# Side-chain swaps in a nanobody against a sulfur carrier protein

How can one binding surface suit both exposed charges and the greasy side chains between them? The site considered here, on the molybdopterin synthase sulfur carrier subunit from Breoghania, mixes nonpolar strand residues with loops bearing arginine and aspartate. A partner must cover the first without leaving the second short of hydrogen bonds.

The target sequence is: MSETNLTSPVGTRRIQLRAGLVERAAMPFLDIPVPAQASAAALRAGIAEAYPELADVLGGCLLIAGDRVLGEDETVSAGMPLALVPPMRGG

The starting nanobody is: QVQLVESGGGLVQSGDSLRLSCTASGRLSDFILAGWYRQAPGKRRELVADIDSGGDTAYADSVKGRFTISRDNTKDTVYLQMNSLKPEDTAVYYCNALSLRSRYMYWGKGTQVTVSS

All structures and binding effects described here are computed, and none has been measured. Numbering runs sequentially along each chain rather than following an antibody scheme. Target residues are labelled as such, and all others belong to the nanobody.

In the starting model, CDR1 rests against target L62, V85 and M88, while CDR3 forms backbone hydrogen bonds with target D67 and V69. Target R18 makes a salt bridge with D50 of CDR2 and a hydrogen bond with framework Y37. Each mutant is compared with the reference, the best design up to that point.

## R103K

R103K, in CDR3, is predicted to be neutral, so the reference stays. Both arginine and lysine lie against target V69 and form a backbone hydrogen bond with it. Lysine retains the long aliphatic stem and positive charge, which suggests that the guanidinium group itself is dispensable.

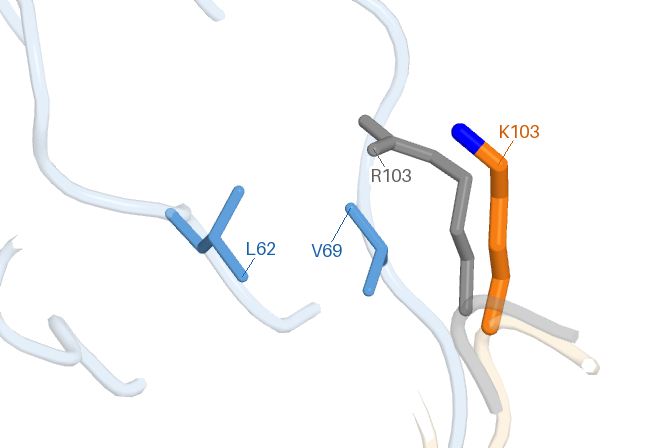
R103K near target L62 and V69, with the old side chain in gray, the new one in orange and target residues in blue. Dashes in these pictures mark polar contacts in a single prediction; the description keeps to bonds found in a majority of the models.

## G54V, N96W and R103L

Together, G54V, N96W and R103L are predicted to be strongly deleterious and are dropped. In the reference, the G54 backbone bonds to target R89, N96 grazes target R18, and R103 pairs with target V69. The mutant cannot be placed reliably on the target. Tryptophan may crowd the arginine, or valine may strain a loop shaped around glycine, but the cause is unresolved.

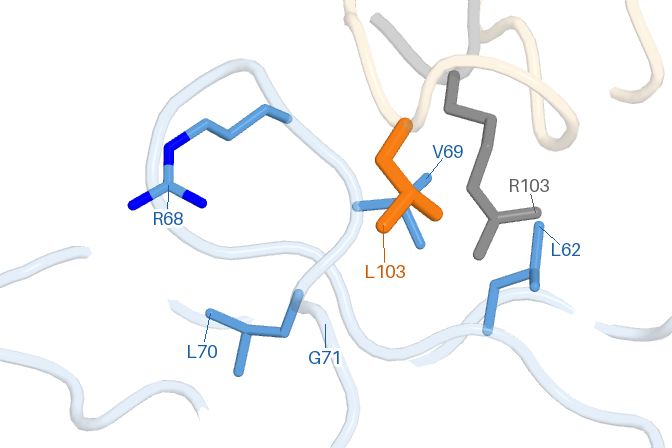
R103L, laid onto the reference pose, with target L62, R68, V69, L70 and G71.

## R101I

The prediction for R101I is neutral, and the reference is unchanged. Neither side chain at this CDR3 position keeps a lasting contact with the target, which probably explains why so different a residue is tolerated.

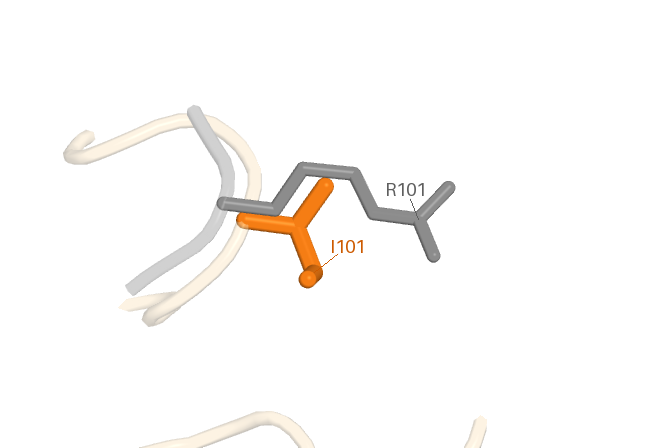
R101I, with no target residue near enough to be drawn.

## F31I and L33I

With F31I and L33I in CDR1, the mutant is expected to be a stronger binder, and it becomes the reference. F31 has no persistent contact, whereas I31 brushes target M88. I33 meets target R18 and V85, as leucine did, and S53 gains a contact with target M88. Branched hydrocarbon side chains may fit this largely nonpolar patch more closely, though neither swap can be credited alone.

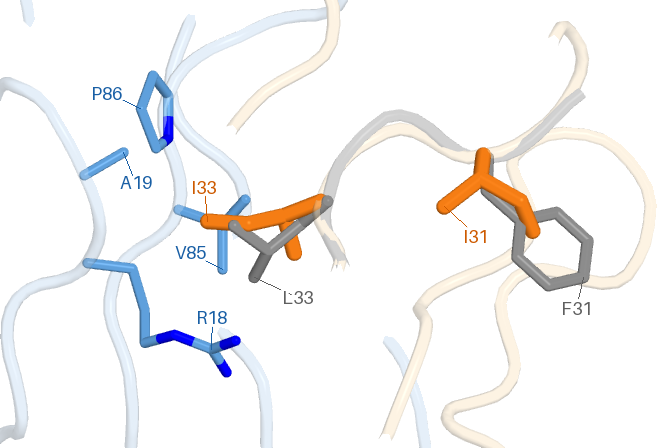
L33I and F31I beside target R18, A19, V85 and P86.

## S53Q, D56N and R103T

A weaker binder is expected from S53Q, D56N and R103T, so none is kept. Q53 retains serine's hydrogen bond to the backbone of target R89, but lies against that residue instead of target M88. Neutral N56 gives up the salt bridge to target R89 and settles on target G20. T103 preserves the backbone bond to target V69 but not the packing.

Elsewhere, I32 parts from target L62, and L98 from target I64 and V85. Lost charge pairing and looser nonpolar packing could both contribute.

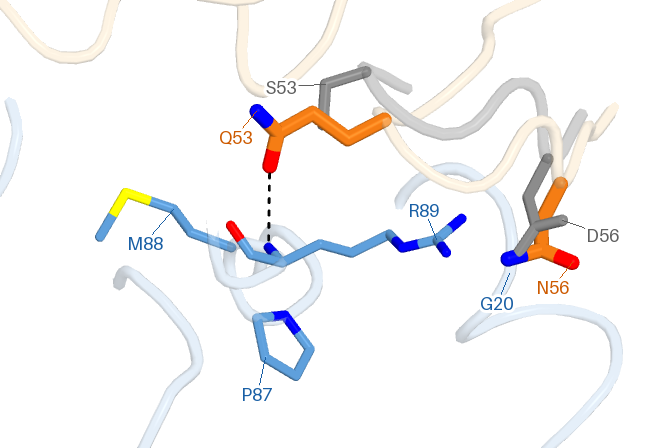
S53Q and D56N with target G20, P87, M88 and R89.

## R103A

On its own, R103A is predicted to be deleterious and is set aside. Alanine still touches target V69 and keeps the backbone bond, but L98 loses contact with target V85. Since lysine is tolerated, a long side chain, a positive charge or both may help to position CDR3.

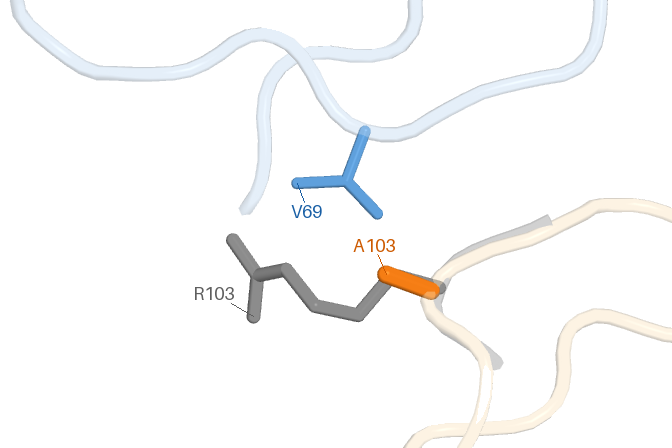
R103A next to target V69.

## D30S, D50L and Y104E

The mutant carrying D30S, D50L and Y104E is expected to be a much weaker binder and is discarded. Its binding position is too uncertain to read contacts from. In the reference, D30 only skims target M88, but D50 pairs with target R18 and bonds to the backbone of target A19, while Y104 lies against target D67 and R68. Leucine can make neither of aspartate's polar interactions, and glutamate could repel target D67. Either might account for the result.

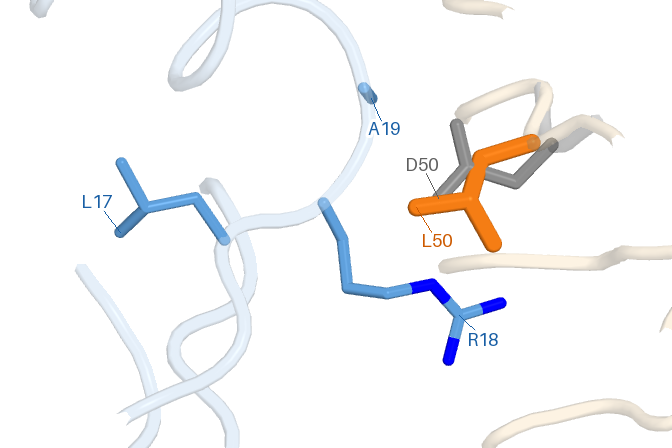
D50L, superimposed on the reference pose, with target L17, R18 and A19.

## I32V

I32V is predicted to be beneficial, giving a new reference. Valine is smaller by one methylene group yet still reaches target L62 and M88. Meanwhile, D50 loses its packing against target A19, and N96 loses a hydrogen bond to target R18. These contacts do not explain the gain, although the smaller side chain may simply fit more easily.

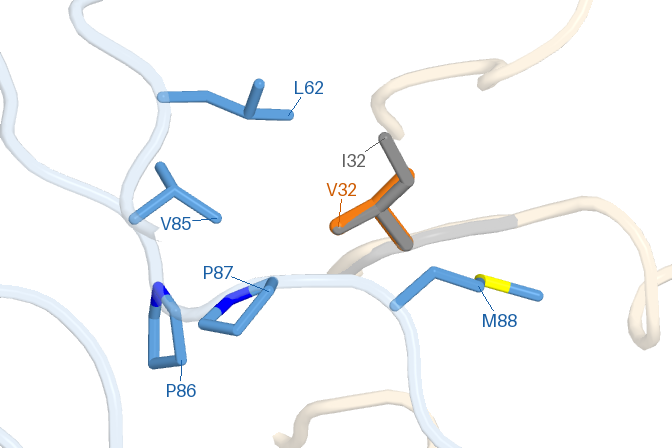
I32V among target L62, V85, P86, P87 and M88.

## G35E, G54E and M105Y

Combining G35E, G54E and M105Y is predicted to be highly deleterious, and the reference stands. Locally, each swap adds something. Where the glycines hardly reach the target, E35 forms a salt bridge with target R18 and E54 leans on target R89. Y105 keeps methionine's contacts with target D67 and extends to target I64.

However, D52 and D56 lose salt bridges to target R89, and L47 leaves target Q16. One interpretation is that the glutamates add too much bulk and negative charge to an already acidic face.

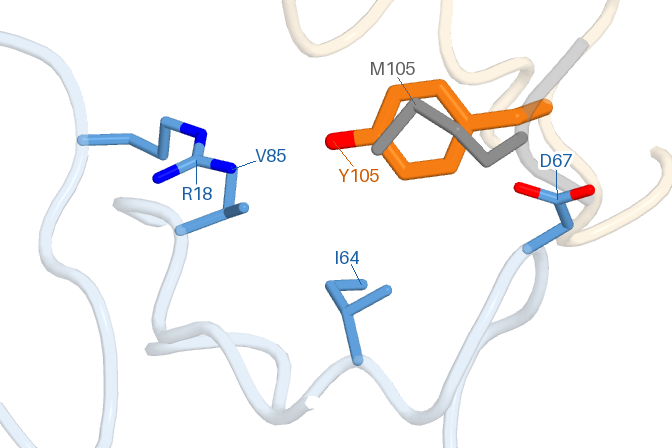
M105Y with target R18, I64, D67 and V85.

## A34V, T57N and M105F

A34V, T57N and M105F yield a mutant that is expected to be a stronger binder, and all three pass into the reference. V34 loses alanine's faint contact with target R18, while N57 brushes target G20 as well as A19. F105 keeps the packing and backbone bond with target D67 and also covers target I64, which L98 releases. D50 regains its packing against target A19.

An aromatic ring suits the hydrocarbon surface of target I64, making F105 a plausible contributor. Yet tyrosine makes the same contacts in the previous mutant, so the accompanying swaps or its extra hydroxyl presumably matter.

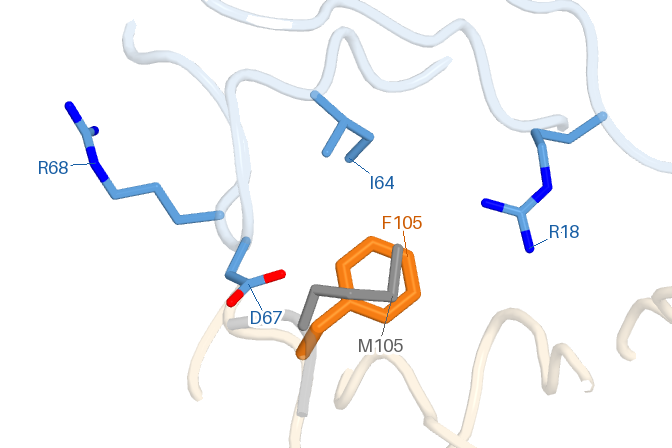
M105F with target R18, I64, D67 and R68.

## D52N and S53I

A far weaker binder is expected when D52N is paired with S53I, and neither is adopted. N52 still rests on target A19, but I53 fails to hold serine's contact with target M88. V32 also separates from target L62, and D50 loses its packing against target A19. Removing a negative charge near target R89, or forcing a branched residue into this turn, may shift both loops.

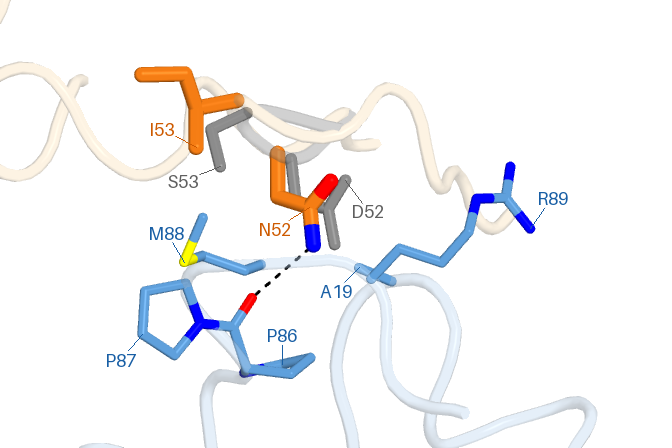
D52N and S53I near target A19, P86, P87, M88 and R89.

## I31F, I33D and N57T

I31F, I33D and N57T are predicted to be strongly deleterious as a set, leaving the reference in place. Two of these restore starting residues with little change in contacts: F31 still grazes target M88, and T57 target A19. D33 replaces isoleucine's packing on target R18 with a salt bridge and remains against target V85.

L98 gains contacts with target I64 and V85, and L100 with target L62, without rescuing the mutant. A likely cost is stripping water from a carboxylate beside a nonpolar valine, although the reversions may contribute.

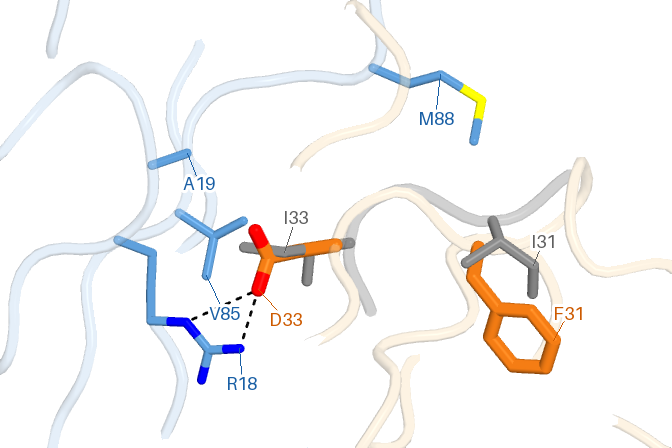
I33D and I31F with target R18, A19, V85 and M88.

## I33D, D52N and A58S

The combination of I33D, D52N and A58S is expected to make a much weaker binder and is not retained. D33 again bridges to target R18, this time losing target V85. N52 stays on target A19, and S58 on target A19 and V22, where it brings a hydroxyl to a nonpolar surface. L98 moves from target V69 to I64 and V85, and F105 reaches target R18.

Both mutants containing D33 fare poorly, as do both containing N52, but neither swap is tested alone. The pattern suggests that an extra salt bridge is a poor substitute for hydrocarbon at position 33.

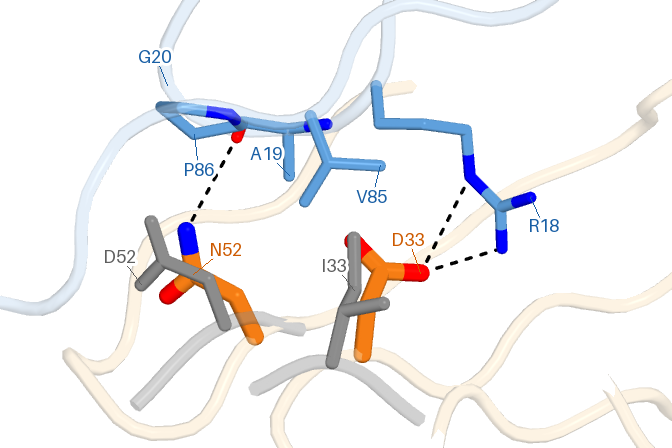
I33D and D52N with target R18, A19, G20, V85 and P86.

## D56N, L98I and F105K

For D56N, L98I and F105K, the predicted effect is severely deleterious, so the reference holds. N56 only brushes target A19 and G20, whereas aspartate rests against the latter. I98 contacts target I64 instead of V69. K105 keeps the contacts with target D67 and adds a hydrogen bond to the backbone of target G66, but it abandons target I64 and brings a positive charge close to target R18. That repulsion may outweigh the new bond.

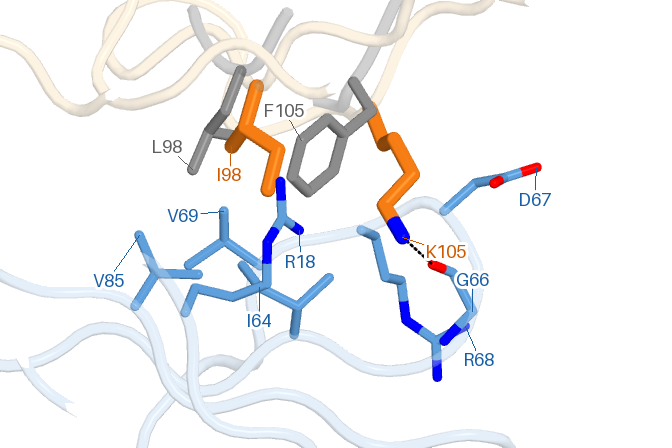
F105K and L98I with target R18, I64, G66, D67, R68, V69 and V85.

## S53Q, L98Y and R103Q

Introducing S53Q, L98Y and R103Q is expected to give a far weaker binder, and the swaps are dropped. No dependable binding arrangement emerges. In the reference, S53 meets target M88, and both L98 and R103 lie against target V69. Tyrosine may be too large for leucine's space, while Q103 removes the charge shared by arginine and lysine.

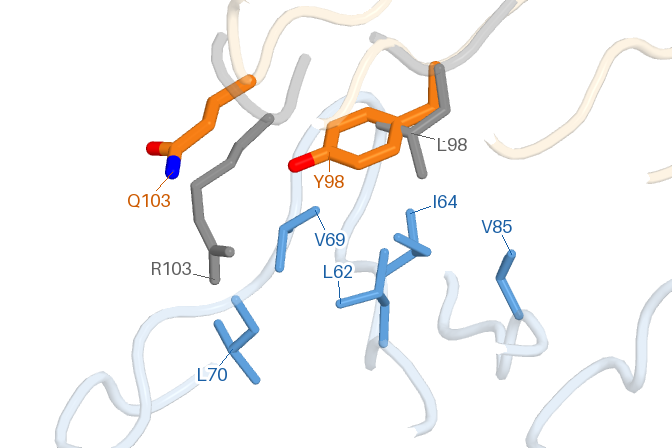
L98Y and R103Q, laid onto the reference pose, with target L62, I64, V69, L70 and V85.

## I33Y, G35L and D56Y

I33Y, G35L and D56Y are together predicted to be highly deleterious and are not carried forward. The model offers no trustworthy placement for this mutant. All three swaps add bulk, two where I33 and G35 adjoin target R18 and one where D56 meets target G20. Crowding is a reasonable explanation, though its source cannot be singled out.

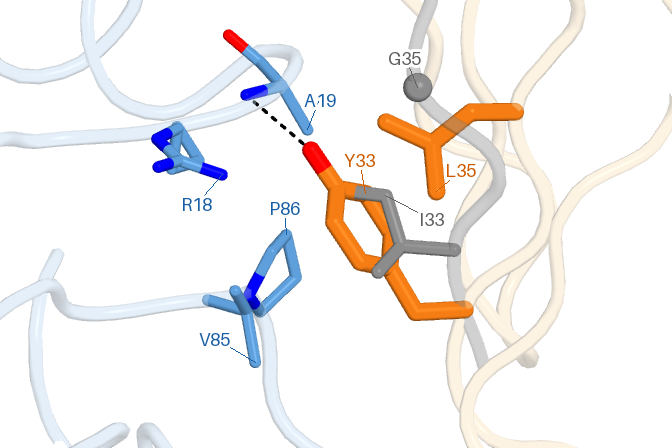
I33Y and G35L, overlaid on the reference pose, with target R18, A19, V85 and P86.

## What the target asks of a binder

The best design carries F31I, I32V, L33I, A34V, T57N and M105F. It has a confidently modelled interface and is expected to be a much stronger binder than the starting nanobody.

Its sequence is: QVQLVESGGGLVQSGDSLRLSCTASGRLSDIVIVGWYRQAPGKRRELVADIDSGGDNAYADSVKGRFTISRDNTKDTVYLQMNSLKPEDTAVYYCNALSLRSRYFYWGKGTQVTVSS

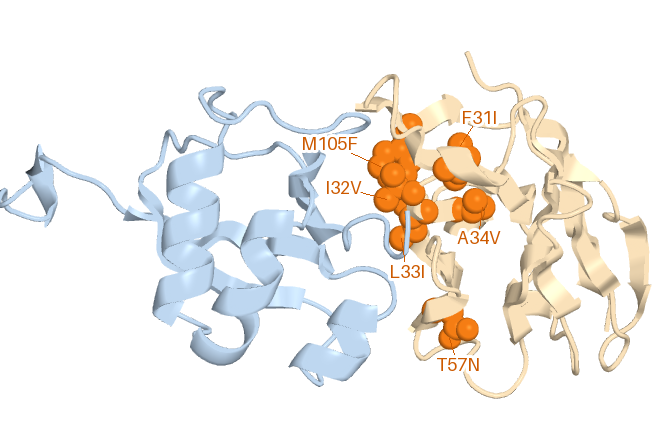
The final complex, with the target in pale blue, the nanobody in pale orange and side chains that differ from the start as orange spheres.

The predictions favor compact hydrocarbon side chains in CDR1, with V32 against target L62 and M88, and I33 against target R18 and V85. They favor keeping D50, Y37 and L47 around target R18, so that its charge is paired and its side chain covered. In the rest of CDR2, the preferred design retains D52 and D56, a small S53 at target M88 and a nonpolar A58 at target A19 and V22.

In CDR3, positions 103 and 105 supply backbone hydrogen bonds to target V69 and D67. Arginine or lysine suits the first, and phenylalanine at the second covers target I64. L98, L100 and Y104 add packing against target V69, M88 and R68 respectively, and framework W107 bonds to target D67.

The predictions disfavor shortening position 103 to alanine. More tentatively, because these swaps occur only in groups, they disfavor charge at positions 33 and 105, loss of the CDR2 aspartates, and added bulk at positions 33, 35, 53, 54, 96 and 98. Overall, they favor a close nonpolar fit around the existing polar contacts over additional salt bridges.